The target is molybdenum cofactor cytidylyltransferase from Chitinophaga sp. CF118.

Target sequence: MPVNQLMKRPPDKHGILILAAGNASRFGSPKQLLFYQHKTFIRRIAEEATRALGNALVVVTGANAELIEPEIADLTFVRNEEWEEGMGTSISKGITEMMKLFPALEDVTILVCDQPHVSASLLLQMAAQKEATGKGMIACAYNNTIGTPSLFDKHYFNALCTLNGQQGAKVLLQKFPEDVAVVDFPSGAIDIDTREDYERLIQSV

Starting minibinder: MEKPTPEQAARFRRELEELSDVLSPEEYEDLLELLDIHEEMGLSLEVFAYAVRSIRGYEPEWIEEFLVALIAQ

Predicted structure:
């Protein structure tokens, strides 16, 4: 037998948190389950993130959890019953679960399902930017703003867990701008909010 | 860095295959995944090296020679 079973495994130092708790009422069905290039949005983002960063991954479900969770039955997920109170409850629940499951994490990258152009390359660039700059937060720049995907060093985990329900993680980017570096992600401006957005996505090459 | 040309991509894969005697199957598959990402979207050398050493956690001497070969493009 080869000795490859004795090789060191990458430590679970880089976490992936996928926020999938939101309600996409305009489609009549969950946006997380829309197809693009033969995969659902949620499968696409999960697979790109694991290709880049490894397997310390948690998905937060909420609205439509009973439809979404079968699609990700092979992944770790936590259901947020308080999803209607805002994104802060989903972030808090997800980070809390990640700290329990992966106690050696040094950082977490927060992703949403409606940015179908997020790639493993982008996520690797973000992780490398953290090392190169020494900053505690890495965000993506698009559409004259910064946002998701966003990477947070472990010293922000408690702040993420204490967000009020209406806050997103962007509040930390705004509060501590001196500790933020950015990666350009122009296609991040393409987020899928309406049927028309989705039709444009699947007709583009 | 820009995406590799098909010739560069084929060369990188051949160089990786020539390391097969010193790579575990898991190492080989992880490095193939990074080459796939590089072919799809382009990675700077700095990002590629970071991924090998810090995210995948590989530190054998042969990786430095492989990374130098990528620079020689």
């Amino acid at each position: 037998m080869p000795v490859n079973q004795l090789m060191k495994r990458p430590p679970d130092k880089h976490g992936i948190l996928i926020l999938a708790a939101g309600n996409a009422s305009r489609f009549g069905s969950p946006k997380q389950l829309l197809f693009y290039q033969h995969k659902t949005f949620i499968r696409r983002i999960a697979e790109e993130a694991t290709r880049a960063l490894g397997n310390a991954l948690v998905v937060v479900t909420g609205a439509n959890a009973e439809l979404i969770e079968p699609e990700i039955a092979d992944l770790t997920f936590v259901r947020n019953e308080e999803w209607e109170e805002g994104m802060g409850t989903s972030i808090s629940k997800g980070i809390t679960e990640m700290m329990k499951l992966f106690p050696a994490l040094e950082d977490v990258t927060i992703l949403v399902c409606d940015q179908p152009h997020v790639s493993a390359s982008l996520l690797l660039q973000m992780a490398a930017q953290k090392e190169a700059t020494g900053k505690g937060m890495i965000a993506c720049a698009y559409n004259n703003t910064i946002g998701t995907p966003s990477l947070f060093d472990k010293h922000y985990f408690n702040a993420l867990c204490t967000l009020n329900g209406q806050q997103g993680a962007k509040v930390l980017l705004q509060k501590f701008p001196e500790d933020v570096a950015v990666v350009d992600f122009p296609s991040g401006a393409i987020d899928i909010d309406t049927r028309e957005d989705y039709e444009r996505l699947i007709q583009s090459v | 860095m820009e995406k590799p040309t098909p010739e560069q991509a084929a060369r990188f894969r051949r160089e990786l295959e020539e390391l097969s005697d010193v790579l575990s199957p898991e190492e080989y598959e992880d490095l193939l995944e990074l080459l796939d990402i590089h072919e799809e979207m382009g990675l700077s050398l700095e990002v590629f090296a970071y991924a090998v050493r810090s995210i995948r956690g590989y530190e054998p001497e042969w990786i430095e020679e492989f990374l130098v070969a990528l620079i020689a493009q």

All structures and effects on binding described here come from computation, not from measurement.

## Variant 1: L43H

Binder L43 sits in the loop between helices 2 and 3, where it rests against the target's S121 and L124. Mutating it to histidine is predicted to impair binding severely, and the starting design is kept.

The variant has no reliable placement on the target. A polar imidazole is probably a poor substitute for leucine against the hydrocarbon side chain of target L124.

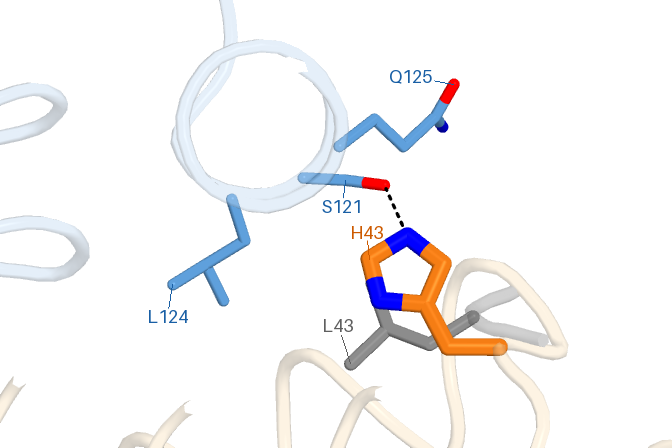
Binder mutation L43H beside target S121, L124 and Q125, with the old side chain in gray, the new one in orange and target residues in blue. Only one of the repeated predictions is pictured each time, with dashes for its possible hydrogen bonds; the discussion ignores those that don't recur across predictions.

## Variant 2: E26M and A51K

In binder helix 2, E26 only grazes target N4 and R9, while A51 in helix 3 lies against target L124. With methionine and lysine in their places, the variant is expected to be a much weaker binder than the starting design, and it is dropped.

No convincing complex emerges. A51K is the likelier cause, since it puts a long, charged side chain where a methyl group meets a leucine, but neither mutation is tested alone.

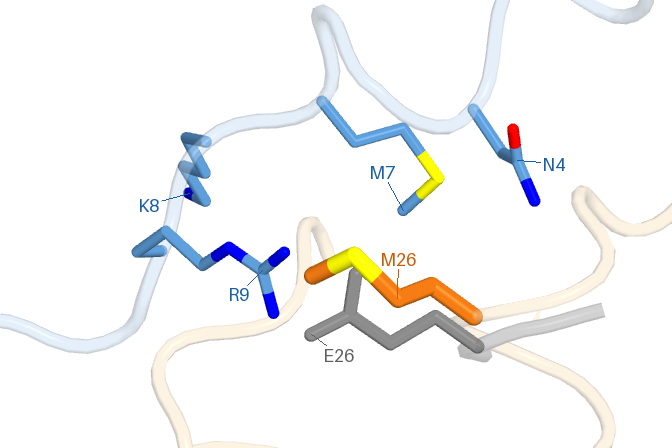
E26M, overlaid on the earlier pose, with target N4, M7, K8 and R9.

## Variant 3: E15Y, M41D and A69E

Binder M41, at the end of helix 2, packs against target S121. E15 in helix 1 and A69 in helix 4 make no lasting contact with the target. Together, the three mutations are predicted to improve binding, and all are carried forward in the best design so far.

D41 stays against S121 and adds a hydrogen bond to it, while Y15 and E69 remain off the interface. A short carboxylate is a natural partner for a serine, so this bond is a plausible source of the gain. The other two mutations could still contribute through the binder's own fold.

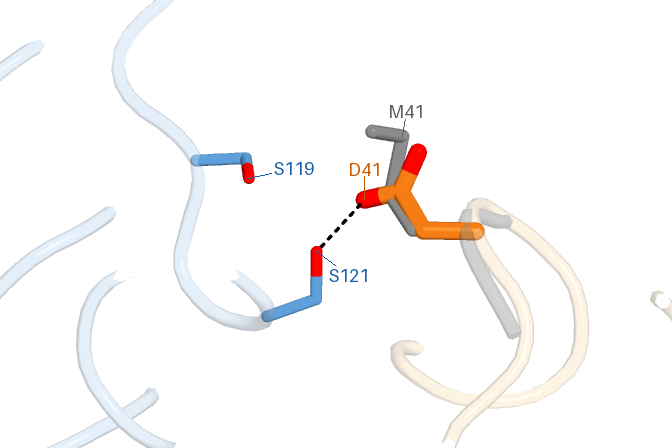
M41D with target S119 and S121.

## Variant 4: I37E

From the binder's helix 2, I37 reaches target R51, A120, S121 and L124. Glutamate here brings a large predicted loss of binding, so isoleucine stays.

The model can no longer place the binder with confidence. Although target R51 might seem to invite an acid, A120 and L124 offer nonpolar side chains. The mutation probably removes central hydrophobic packing and forces a carboxylate to shed water with little in return.

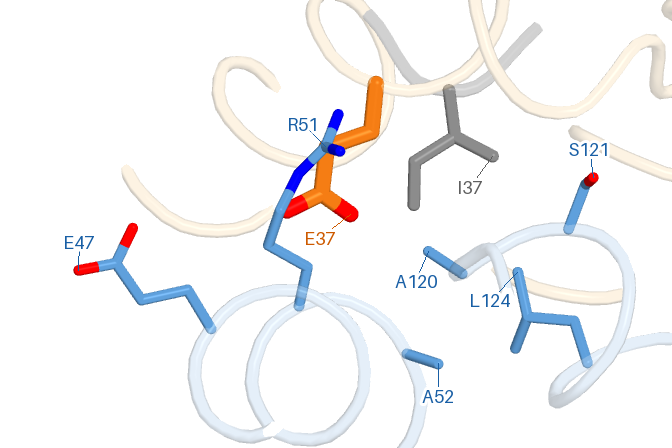
I37E, overlaid on the earlier pose, with target residues including R51, A120, S121 and L124.

## Variant 5: I37Q and R56L

Here the same binder isoleucine, which covers the patch around target A120 and L124, becomes glutamine. Binder R56, in the loop after helix 3, hydrogen-bonds to the backbone of target R51 and A52 and becomes leucine. The pair is expected to make a far weaker binder and is not kept.

The binding mode is again uncertain. Glutamine is neutral but polar, so the result fits a need for hydrophobic bulk at position 37. Leucine also cannot reproduce the arginine's side-chain hydrogen bonds, and the two effects cannot be separated.

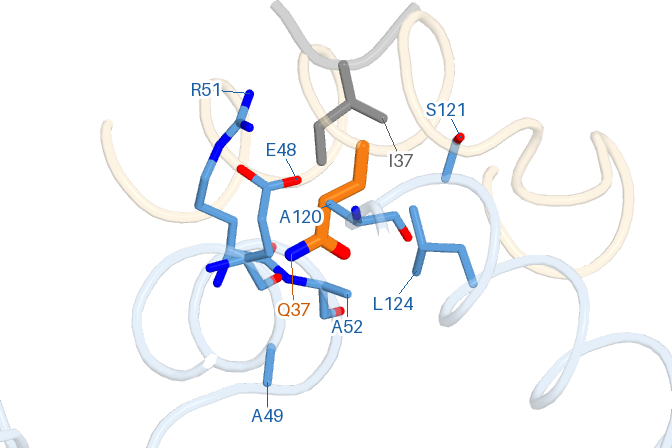
I37Q, overlaid on the earlier pose, with target residues including R51, A120, S121 and L124.

## Variant 6: E26Q, E33D and L34E

All three mutations fall in binder helix 2. In the best design so far, E26 lies against target M7 and R9 and forms a salt bridge with R9. E33 packs and pairs its charge with target R51, and L34 just brushes target L124. Binding is predicted to be greatly impaired, and the variant is set aside.

No dependable pose is found, and each mutation offers a possible reason. Q26 lacks the charge for R9, the shorter D33 may not reach R51, and E34 brings a charge to the edge of the hydrophobic patch.

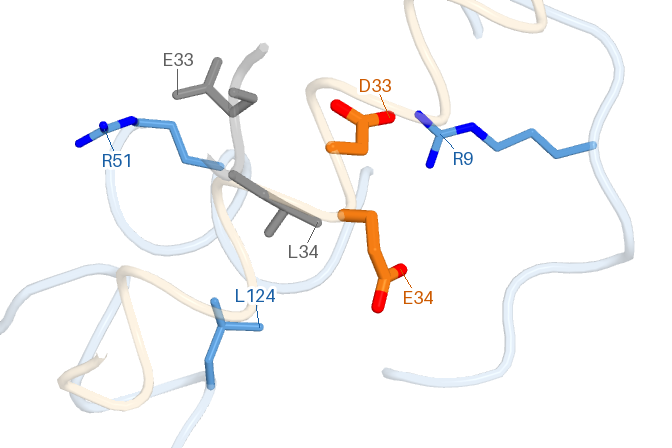
L34E and E33D, overlaid on the earlier pose, with target R9, R51 and L124.

## Variant 7: E26Q and L34E

This variant leaves binder E33 intact and changes only E26, the partner of target R9, and L34, at the fringe of target L124. It too is expected to be a much weaker binder than the best design so far, and is discarded.

The pose is still unresolved, so E33D is not needed for the loss. Either the R9 salt bridge matters, or L34 does more than its light contact suggests, perhaps by supporting the binder's core. Both could be true.

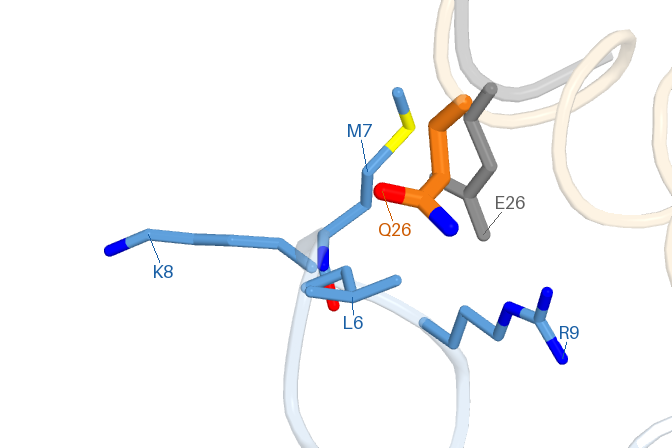
E26Q, overlaid on the earlier pose, with target L6, M7, K8 and R9.

## Variant 8: L34I, E40M and E46K

Binder L34 lightly touches target L124, and E46 in helix 3 skims target A132. Binder E40, in helix 2, forms a salt bridge with target R51 but also lies near the like charge of target E48. The combination is predicted to impair binding sharply, and none of it is retained.

The variant does not settle into a credible complex. Methionine removes any repulsion from E48, but it also gives up the R51 salt bridge, which may be worth more. A β-branched residue at 34 or the charge reversal at 46 could also disturb the binder's helices.

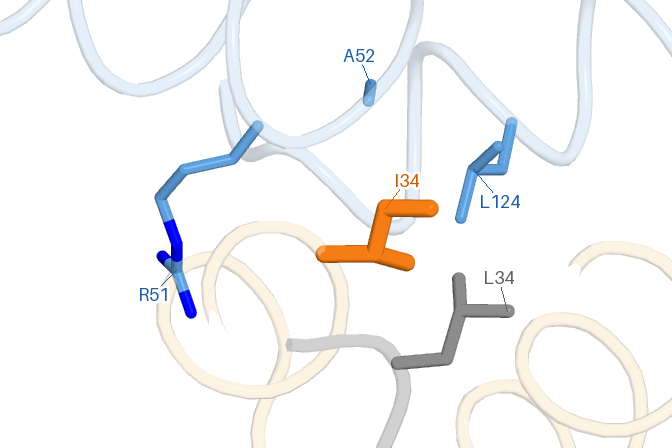
L34I, overlaid on the earlier pose, with target R51, A52 and L124.

## Variant 9: E26R and L43E

These mutations reverse the charge of binder E26, which pairs with target R9, and put an acid in place of binder L43, which lies on target S121 and L124. A far weaker binder is expected, so the best design so far stands.

There is no trustworthy pose to inspect. R26 would face another arginine, and E43 would bring a charge against a leucine. The latter agrees with variant 1 in suggesting that position 43 tolerates polar groups poorly.

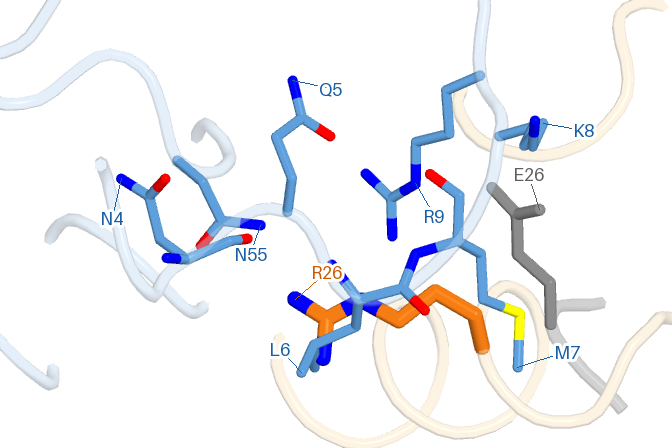
E26R, overlaid on the earlier pose, with target residues including M7, K8 and R9.

## Variant 10: E40A, E46I and R56Y

Binder E40 bridges to target R51 near E48, E46 has only a glancing contact with target A132, and R56 hydrogen-bonds to the backbone of target R51 and A52. Replacing all three is predicted to impair binding heavily, and the variant goes no further.

Its position on the target is uncertain. Removing polar links on both the side chain and the backbone of R51 may loosen that side of the interface, though no single mutation can be blamed.

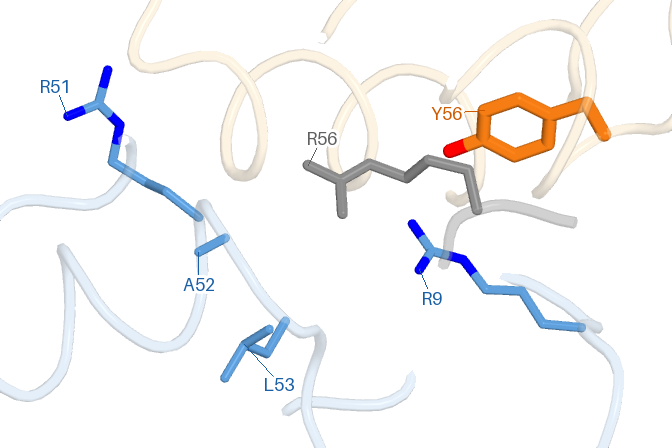
R56Y, overlaid on the earlier pose, with target R9, R51, A52 and L53.

## Variant 11: G57D

Binder G57 lies in the loop after helix 3 and has no persistent contact with the target. Aspartate here is expected to give a much weaker binder, and glycine is kept at this step.

The model finds no clear binding mode, which the contacts do not explain. An indirect effect on the loop's shape in this particular sequence is possible.

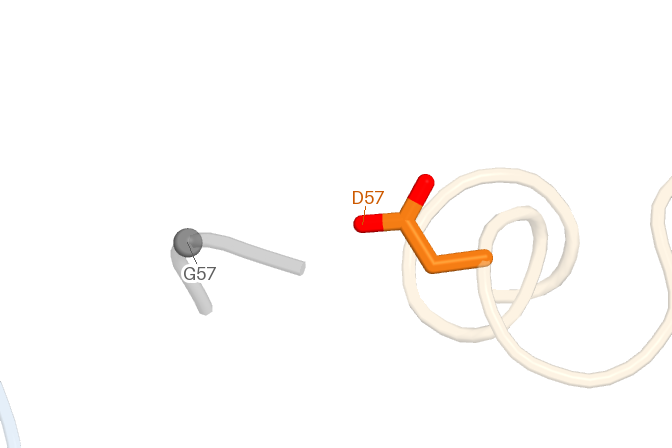
G57D, overlaid on the earlier pose, with no target residue near enough to be drawn.

## Variant 12: L43F and Y50L

Binder L43 rests on target S121 and L124, and Y50 in helix 3 spreads over target A127, A128 and E131. The two mutations are predicted to impair binding substantially and are not adopted.

A pose is retained this time. F43 still meets S121 and L124, but L50 reaches only A128 and E131. The binder's D41 loses its hydrogen bond to S121, its A51 leaves L124, and its E40 moves away from E48. New contacts form from binder M1 to target Q125, from the binder's S54 backbone to target H14, and from binder I55 to target A127.

These gains evidently do not make up the difference. A bulkier residue at 43 and a smaller one at 50 may together change how the binder sits on the target helix.

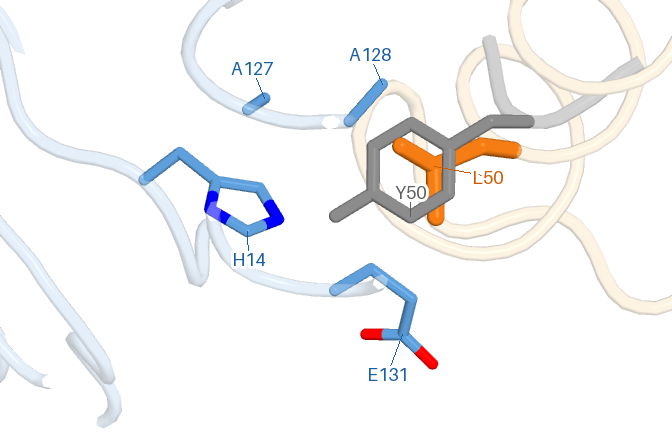
Y50L with target H14, A127, A128 and E131.

## Variant 13: L45P

Binder L45, at the start of helix 3, makes no sustained contact with the target. Proline at this position is predicted to improve binding, and it joins the best design so far.

P45 also stays clear of the target, and binder R56 loses its hydrogen bond to the backbone of target A52, so the contacts do not account for the gain. Proline often suits the first turn of a helix, and it may steady the neighboring loop that carries binder L43.

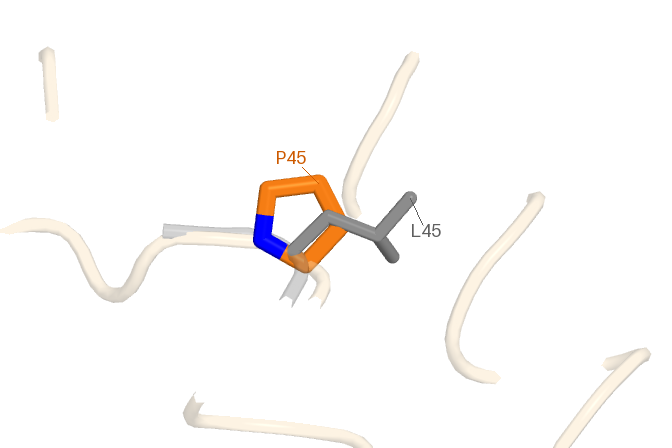
L45P, with no target residue within drawing range.

## Variant 14: I37A, E40D and D41N

Three residues of binder helix 2 change. I37 covers target R51, A120, S121 and L124, E40 pairs with target R51, and D41 hydrogen-bonds to target S121. The result is expected to be a far weaker binder, and all three previous residues stay.

No well-defined complex is obtained. Alanine probably leaves a gap over the hydrophobic patch, suggesting that position 37 needs size as well as nonpolar character. However, the shorter reach of D40 and the missing charge of N41 may share the responsibility.

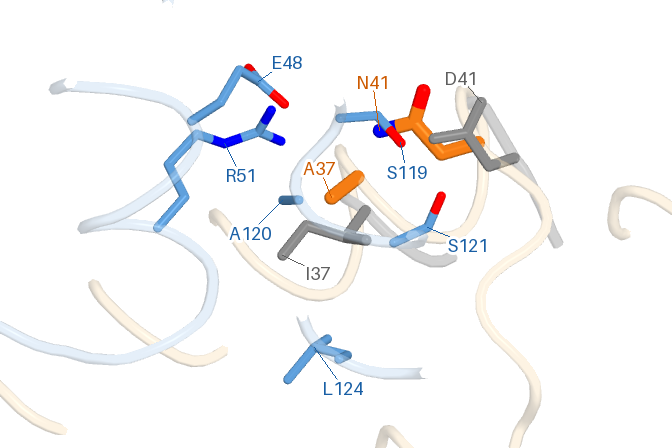
I37A and D41N, overlaid on the earlier pose, with target residues including R51, A120, S121 and L124.

## Variant 15: Y50E and R56M

Binder Y50 lies across target A127, A128 and E131, while R56 now only brushes target P10. A large loss of binding is predicted for this pair, which is left behind.

The binder shifts on the target. E50 touches A128 and E131 but loses A127, and it places its negative charge beside that of E131. M56 makes no stable contact. Binder V47 gains target A128, while binder A51 comes off L124 and binder E40 moves away from E48.

Charge repulsion may add to the loss of the aromatic ring. Both replacements of Y50 give up A127, which points to a role for its broad surface, although neither is tested alone.

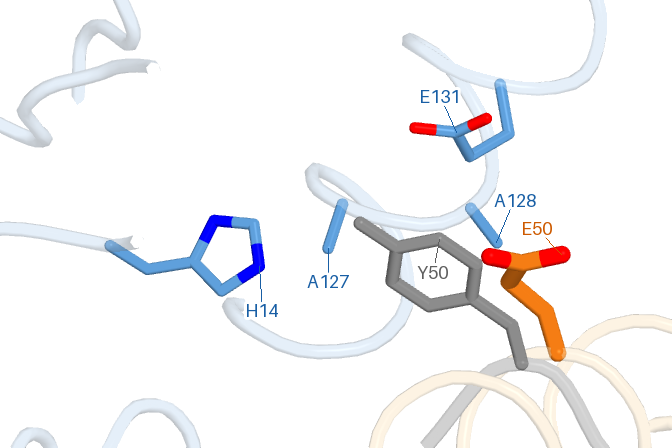
Y50E with target H14, A127, A128 and E131.

## Variant 16: E2A and G57D

Binder E2, near the N-terminus, has no regular contact with the target, and G57 now lightly touches target P10. This variant is expected to be a stronger binder, and both mutations enter the best design so far.

Neither A2 nor D57 holds a contact with the target, so the interface offers no explanation. G57D alone is strongly unfavorable in variant 11, but here it comes with E2A and a design that already has P45. Its effect appears to depend on the surrounding sequence, and the gain cannot be assigned to either mutation.

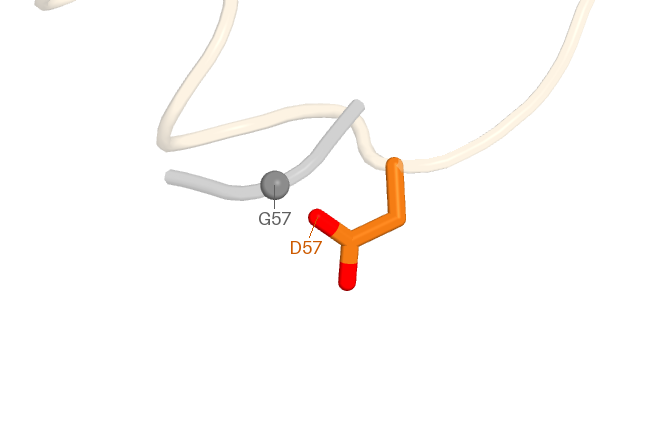
G57D, with the earlier binder overlaid on the new pose and no target residue near enough to be drawn.

## Variant 17: A10R, L19F and D21E

A10, L19 and D21 all belong to binder helix 1, and none is in steady contact with the target. Mutating them together is predicted to impair binding markedly, and the variant is rejected.

The new side chains also stay off the target, leaving the loss unexplained by contacts. Larger residues may disturb the way helix 1 supports the binding helices.

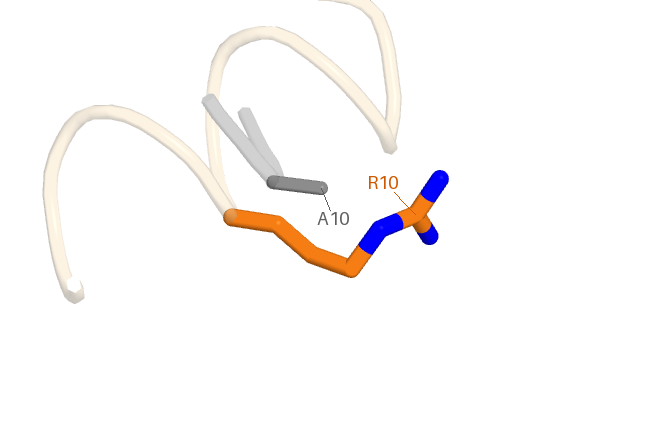
A10R, with no target residue close enough to appear.

## The resulting design

Variant 16 is the best overall, carrying E2A, E15Y, M41D, L45P, G57D and A69E. It is expected to be a much stronger binder than the starting design, and its interface is modelled with confidence. Of these mutations, only M41D sits in steady contact with the target.

Final sequence: MAKPTPEQAARFRRYLEELSDVLSPEEYEDLLELLDIHEEDGLSPEVFAYAVRSIRDYEPEWIEEFLVELIAQ

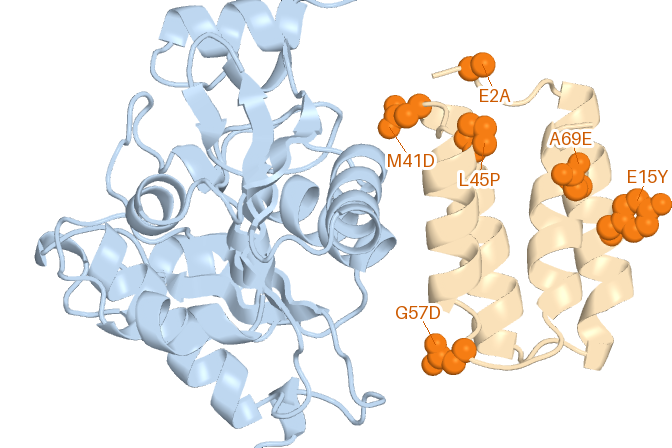
The whole final complex, with the target in pale blue, the binder in pale orange and the side chains that differ from the start as orange spheres.

## What this target wants from a binder

The predictions favor hydrophobic coverage of the target helix running from A120 to E131. Binder I37 lies on A120, S121 and L124 and also reaches R51, while L43 rests on S121. V47 meets L124, Q125 and A128, and the small A51 fits against L124. The ring of Y50 covers A127, A128 and E131. The firmest evidence is at binder positions 37 and 43, where single polar substitutions cause large predicted losses.

Around this core, the favored design has matched polar partners. Binder E33 and E40 form salt bridges with target R51, even with target E48 nearby. Binder D41 hydrogen-bonds to target S121, and binder R53 pairs with target E131. Support for these is less direct, since none is changed in isolation.

The predictions argue against polar or charged residues at binder positions 37 and 43. More tentatively, they disfavor shrinking I37 or Y50, putting a long charged residue at 51, placing an acid beside target E131, and removing or shortening the glutamates that face target R51. They favor proline at the start of binder helix 3, and they suggest judging other mutations outside the interface in the context of the full sequence.